# Side-chain replacements in a minibinder against a Thiomonas Rap1a/Tai family immunity protein

The starting design is an 87-residue helical minibinder directed at a Rap1a/Tai family immunity protein from Thiomonas, whose sequence here may represent a single domain. All structures and changes in binding described below are computed, and none has been measured in the laboratory.

Target sequence: MNILQRWRAIGGQKMGSKKLSFLFCITFFFFFFVNKSAQADSHELTTTNMYYTLKNINDLSYSFWQGYVEGVAETSPIYCPPAGNTVGQNVQIVVNWLGSHPKVWIMPPSIAASLALNDAYPCKNK

Starting design: SELRRRIEEVREKMKETRERIMRNIGKDKEKVRRDLAKLLKLLKELNELLWEAKDKGVLTEEEVLEVAGYESPILEAFLPIVLPRMQ

Predicted starting complex, target first:
């Protein structure tokens, strides 16, 4: 008895909304959801996320972080990679280096990747 | 302590190196490149000193995070200013 009364009261409030109010709620929810997702994406740029994502080629963010690492590797003149260097090699260098340097994970991913690549590809001083 | 002094010395060297890069942009491309590599090595050295100081009880973990959280974003913001001008 009380369960049916509670259900009818709750349902009546929501069912009392017209089609116009229902459409407003859907559009309002969509705007909030989109904004929240955009803010969450700005917080996903962490060295921890880069490391764990690049360990799993099936991760939905793998291609993003692969491109991120390659962008760091290609836009810095401070690395001297050998001829024939590949994206896969750079990803592996970053993952392996981060795995052995967990204290670096407090740094931004651009810096952490730069440290890994600089360690692997020092330029000759001569 | 000696560790605190070494940490501050590395931070001063990083500041001096950034200032030298800004003076040499557009003038000495190879000097700028070497100084960028030096900044990365100094940041790595700083991180190692910070965690050594934490392990020895000279700094708290919060103090380590405060210094690293100040210095690494400065370097991250600095690179986009310099790299486009190096060809």
């Amino acid at each position: 008895m009380n369960i049916l009364q509670r259900w009818r009261a709750i349902g009546g409030q929501k069912m009392g909304s017209k089609k116009l109010s229902f459409l407003f709620c859907i559009t309002f929810f969509f705007f909030f959801f989109v904004n929240k997702s955009a803010q969450a994406d700005s917080h996903e740029l962490t060295t921890t996320n880069m490391y764990y994502t690049l360990k799993n080629i099936n991760d939905l963010s793998y291609s993003f972080w692969q491109g991120y690492v390659e962008g760091v590797a290609e836009t810095s003149p401070i690395y001297c990679p050998p001829a024939g260097n590949t994206v896969g090699q750079n990803v592996q260098i970053v993952v392996n280096w981060l795995g052995s340097h967990p204290k670096v994970w407090i740094m931004p991913p651009s810096i952490a990747a730069s440290l890994a690549l600089n360690d692997a590809y020092p330029c000759k001083n001569k | 302590s000696e560790l605190r002094r070494r940490i501050e010395e590395v931070r001063e060297k990083m500041k001096e190196t950034r200032e030298r890069i800004m003076r040499n942009i557009g003038k000495d491309k190879e000097k700028v490149r070497r100084d960028l590599a030096k900044l990365l090595k100094l940041l790595k050295e700083l991180n190692e000193l910070l965690w050594e100081a934490k392990d020895k009880g000279v700094l708290t973990e919060e103090e380590v995070l405060e210094v690293a959280g100040y210095e690494s974003p400065i370097l991250e913001a600095f690179l986009p200013i310099v790299l486009p001008r190096m060809q």

The binder lies against the target through its second and third helices and the loop that follows. Helix 2 runs from target P77 and I78, past L115 and M107, to K103, which forms a salt bridge with binder D55. Helix 3 covers target I106, P108 and I111 and makes a hydrogen bond to S110. The loop rests on target S76 and P77. Each variant is made from, and compared with, the best design so far.

## The terminal loop and the adjoining helices

L83R replaces a loop leucine that lies against target S76 and P77. Predicted affinity increases, and the replacement is kept. R83 has no persistent target contact, but the binder repositions, bringing its A37 onto target I78 and its L43 onto target I111. The benefit may come from this new seating.

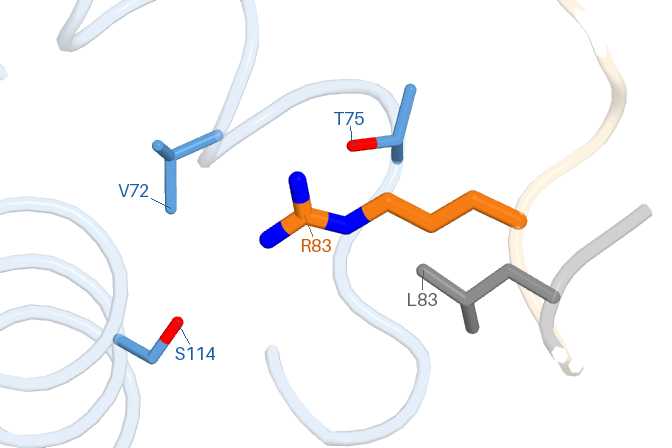
L83R beside target V72, T75 and S114, with the old binder overlaid on the new pose, the old side chain gray, the new one orange and target residues blue. The close-ups each come from a single predicted structure, whose polar contacts are dashed; the description keeps to bonds found in a majority of the models.

R33A/E76R/R83E changes an arginine touching target P77, a glutamate that meets target P108 and hydrogen-bonds to S110, and the free loop arginine. The calculation strongly disfavors it and finds no reliable binding mode. Losing the carboxylate that accepts the serine's hydrogen bond is one possible cause.

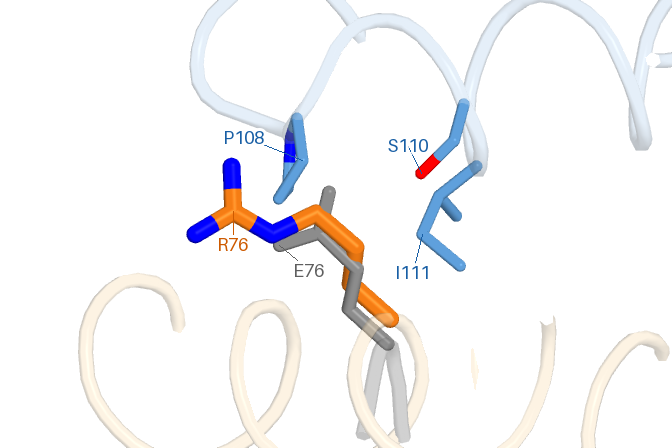
E76R with target P108, S110 and I111.

In L36Y/P73T/L75E, binder L36 starts against target P77 and binder L75 against target I111, while P73 has no regular partner. The variant ranks lower. Y36 retains its contact, but E75 leaves target I111 and the pose moves, plausibly because a charged group suits that nonpolar surface poorly.

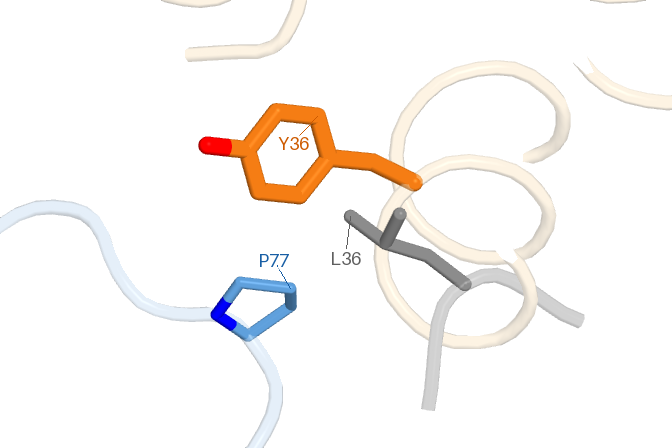
L36Y with target P77.

L40M/L65M/R83F alters the leucines on target I78 and S114 (binder L40) and target I106 (binder L65), along with the loop arginine. Predicted affinity decreases sharply. With no dependable model of the complex, the cause cannot be assigned.

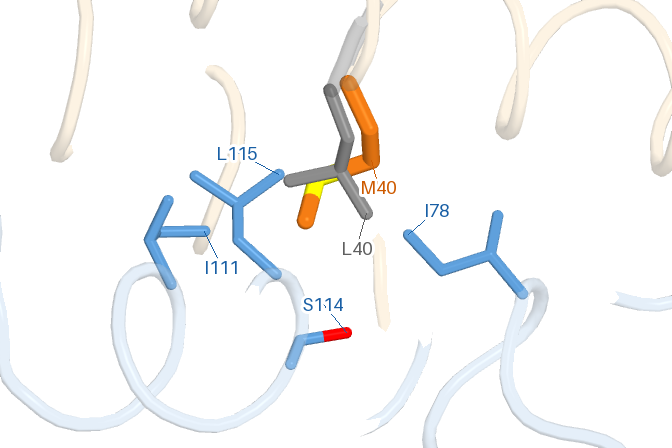
L40M with target I78, I111, S114 and L115.

## The middle of helix 2 and its neighbors

N47A/L75V/R83Y replaces an asparagine that touches target M107 and hydrogen-bonds to the backbone of target K103, the leucine on target I111, and the loop arginine. The combination is computed to be favorable and becomes the best design so far. In a shifted pose, A47 fits against target V104 and M107, V75 stays on target I111, binder L40 joins it there, and Y83 remains free. Smaller nonpolar side chains may let the helices settle closer, although no single replacement can be credited.

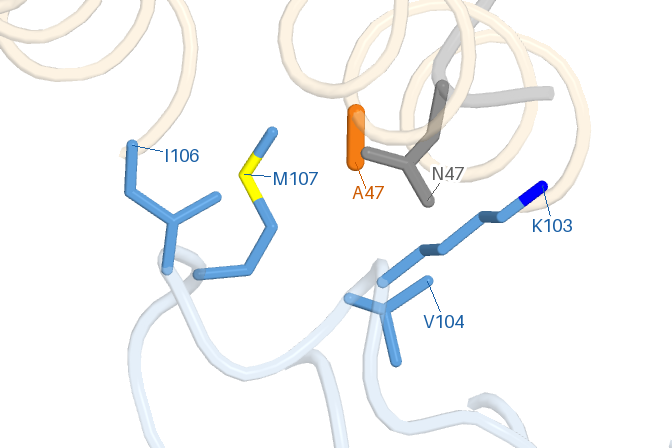
N47A with target K103, V104, I106 and M107.

K41Y/A47M/E48L involves a lysine grazing target L115 and N118, the new alanine on target V104 and M107, and a glutamate against target K103. It ranks much lower. Y41 reaches target I78 and K126 and hydrogen-bonds to N118, yet M47 keeps only target M107 and L48 loses contact. Binder L40 also slides off target I111 and L115, suggesting that the added peripheral contacts do not repay disrupted central packing.

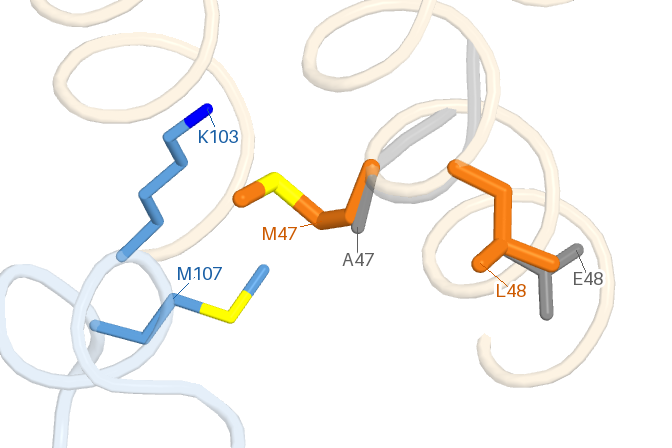
A47M and E48L with target K103 and M107, the old binder overlaid on the new pose.

E30Q/L43R/E76R changes a glutamate that brushes target N125, the leucine on target M107 and I111, and the glutamate bonded to target S110. This is computed to be highly unfavorable, and the binder's placement becomes uncertain. A charge on the hydrophobic patch and loss of the hydrogen bond are both likely liabilities.

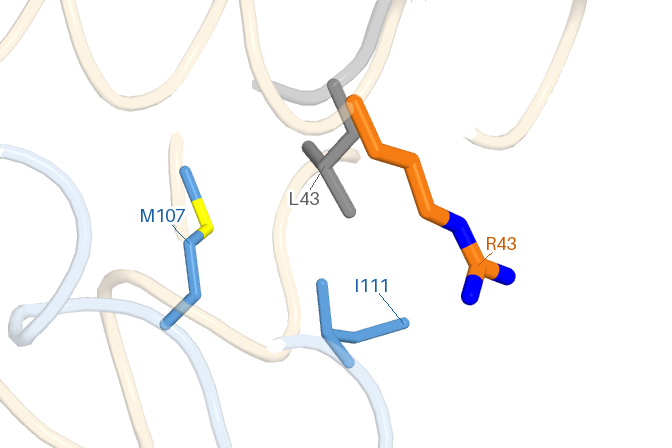
L43R with target M107 and I111, the variant overlaid on the earlier pose.

L43A/L65M/E76D revisits binder L43, on target M107 and I111, and binder E76, on target P108, S110 and I111, together with the leucine on target I106. Predicted affinity decreases. M65 preserves its contact, but A43 hardly reaches its partners, and D76 keeps the hydrogen bond while giving up the packing. Both shortened side chains probably leave nonpolar surface uncovered.

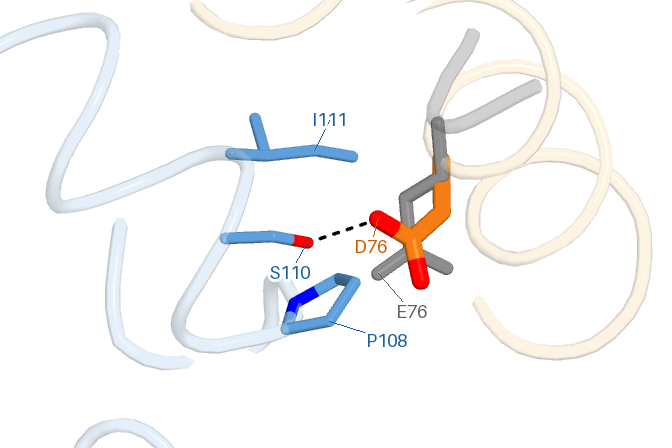
E76D with target P108, S110 and I111.

## The surface around target I111 and L115

E30A/E62L/L79R replaces the glutamate near target N125, another with no regular partner, and a loop leucine lightly touching target S110, I111 and S114. The variant is strongly disfavored by the calculation. A30 and L62 make no lasting contact, while R79 gains a hydrogen bond to target S114. The binder moves, however, and its A68 and E76 leave target I106 and P108, respectively, which may outweigh that bond.

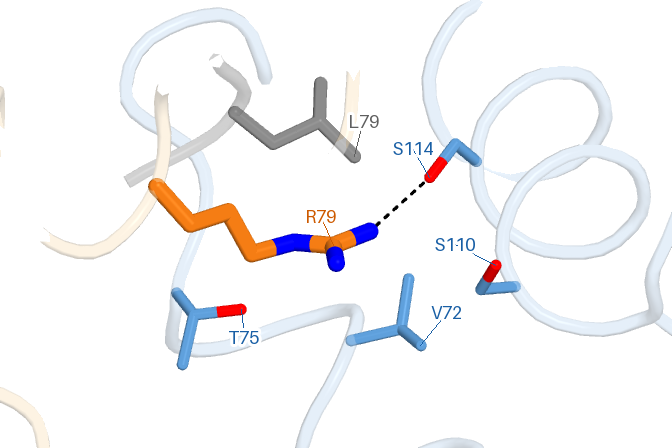
L79R with target V72, T75, S110 and S114, the old binder overlaid on the new pose.

L40K/K41R/K44G acts on three helix 2 residues: L40 lies on target I111, S114 and L115, K41 skims target L115 and N118, and K44 lies along target W97 and L115. It ranks far lower and yields no trustworthy pose. Lysine at position 40 would put a charge on a hydrophobic surface, and glycine would remove packing and could weaken the helix.

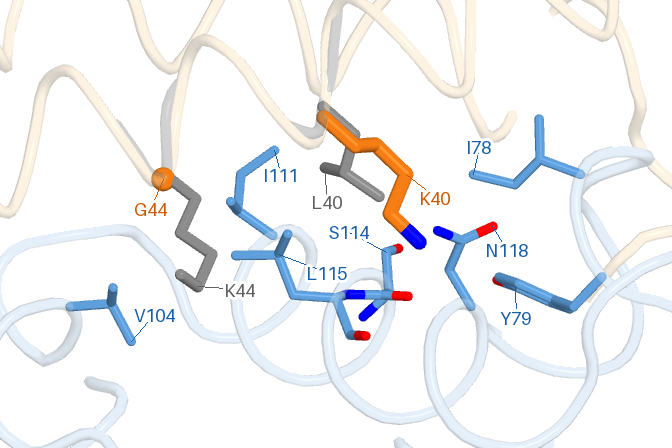
L40K and K44G with target I78, V104, I111, S114, L115 and N118, the variant overlaid on the earlier pose.

A37V/L43F/A77G changes an alanine just within reach of target I78, the leucine on target M107 and I111, and an alanine without steady target contact. Predicted affinity increases markedly, and all three replacements are carried forward. V37 now rests firmly on target I78, F43 spans target P108 and I111, and G77 stays out of contact. The larger hydrophobic side chains probably fill the interface better, though their contributions are not separated.

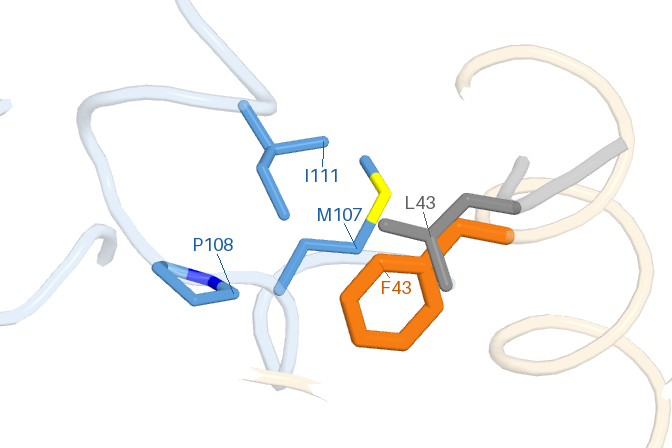
L43F with target M107, P108 and I111.

In L40V/K44L/E48Q, the original binder residues touch target L115, target W97 and L115, and target V104, respectively. The set is computed to be very unfavorable, with no well-defined complex. Valine and leucine may lack the reach of the residues they replace, and valine is also a poorer helix former.

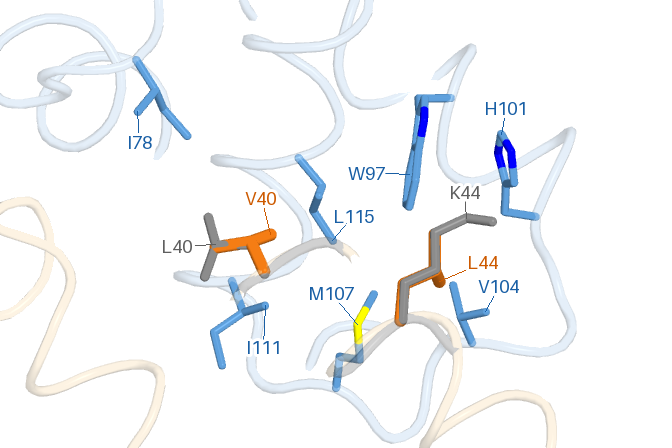
K44L and L40V with target W97, V104, M107, I111 and L115, the variant overlaid on the earlier pose.

## From target P77 to the V104–I111 patch

E30K/L36V/P80L replaces a glutamate now clear of the target, a leucine on target P77 and I78, and a proline on target T75 and P77. Predicted affinity is essentially unchanged, and the variant is not adopted. K30 reaches target K126, V36 keeps only target I78, and L80 loses contact. This edge may be tolerant, or the gains and losses may cancel.

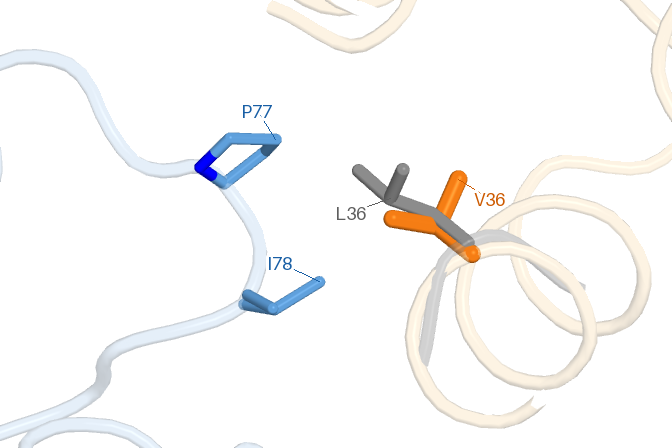
L36V with target P77 and I78.

A47G removes only the methyl group that sits against target V104 and M107. The variant ranks much lower. G47 loses both partners and merely grazes target K103, and the pose shifts. This isolated replacement suggests that the methyl group matters, through packing, helix stability or both.

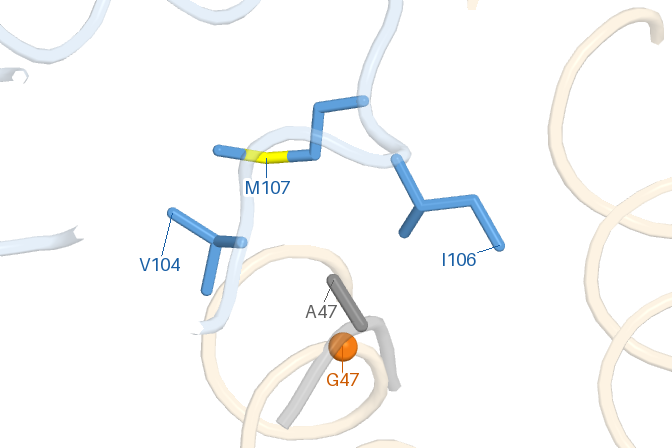
A47G with target V104, I106 and M107.

K44N/E48D/V75L shortens the side chains on target W97 and L115 (binder K44) and target V104 (binder E48), and restores leucine opposite target I111. The calculation disfavors it heavily and cannot place the binder with confidence. Leucine occupied position 75 in earlier, well-seated designs, so lost aliphatic length at 44 and 48 is the more likely explanation.

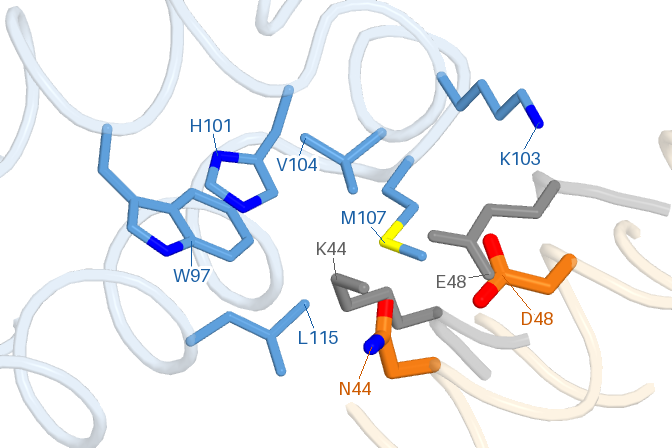
K44N and E48D with target W97, K103, V104, M107 and L115.

E30D/A47F/E76Y changes the free glutamate, the alanine on target V104 and M107, and the glutamate on target P108, S110 and I111. Predicted affinity decreases steeply, and no credible pose emerges. Phenylalanine may overfill the space at position 47, while tyrosine removes the carboxylate facing target S110.

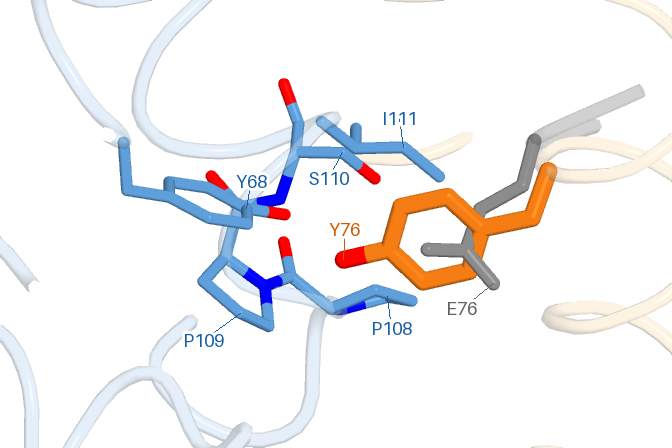
E76Y with target Y68, P108, P109, S110 and I111, the variant overlaid on the earlier pose.

F43Y adds a hydroxyl to the ring lying on target P108 and I111. It is computed to be strongly unfavorable. Y43 keeps only target I111, and as the binder shifts, its K44, E48 and A68 lose target W97, V104 and I106, respectively. The nonpolar site apparently cannot accommodate the extra polar group.

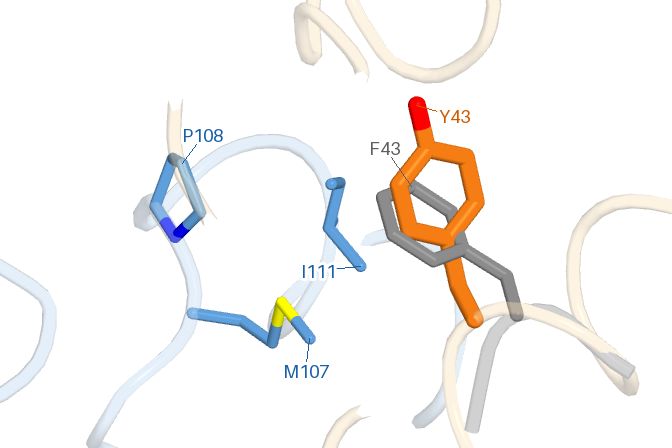
F43Y with target M107, P108 and I111.

## The resulting interface

The best design overall is A37V/L43F/N47A/L75V/A77G/L83Y relative to the start. It ranks far higher than the starting design, and its interface is predicted with confidence.

Final design: SELRRRIEEVREKMKETRERIMRNIGKDKEKVRRDLVKLLKLFKELAELLWEAKDKGVLTEEEVLEVAGYESPIVEGFLPIVYPRMQ

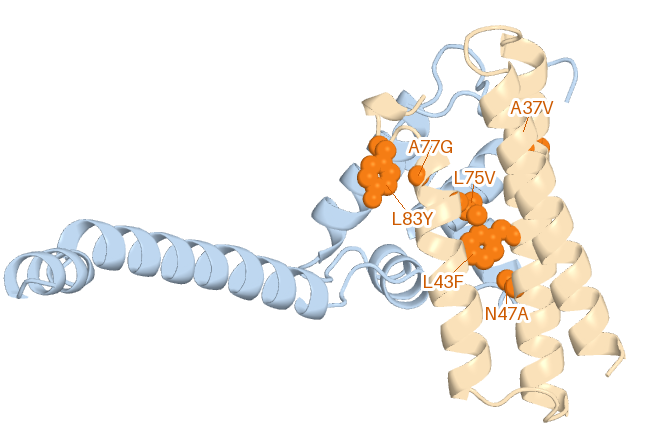
The final complex, with the target pale blue, the binder pale orange and side chains that differ from the start as orange spheres.

The predictions favor closely fitted nonpolar packing across target V104, M107, P108, I111 and L115. The clearest preferences, each supported by a single replacement, are for phenylalanine over tyrosine at binder position 43 and alanine over glycine at 47. Variants with arginine or alanine at 43, or with bulky residues at 47, also rank lower, although they carry other changes.

Evidence from combined replacements favors binder V37 on target I78, L40 on target L115 and V75 on target I111. It also supports keeping long side chains at the margins: binder K44 along target W97 and L115, E48 on target V104, and E76, which both packs on target P108 and I111 and hydrogen-bonds to S110. Binder positions 30, 36 and 80 appear more permissive, and position 83 needs no direct contact. The calculations argue against placing charge or a hydroxyl on the hydrophobic patch, shortening the side chains that border it, or gaining a peripheral hydrogen bond at the expense of central packing.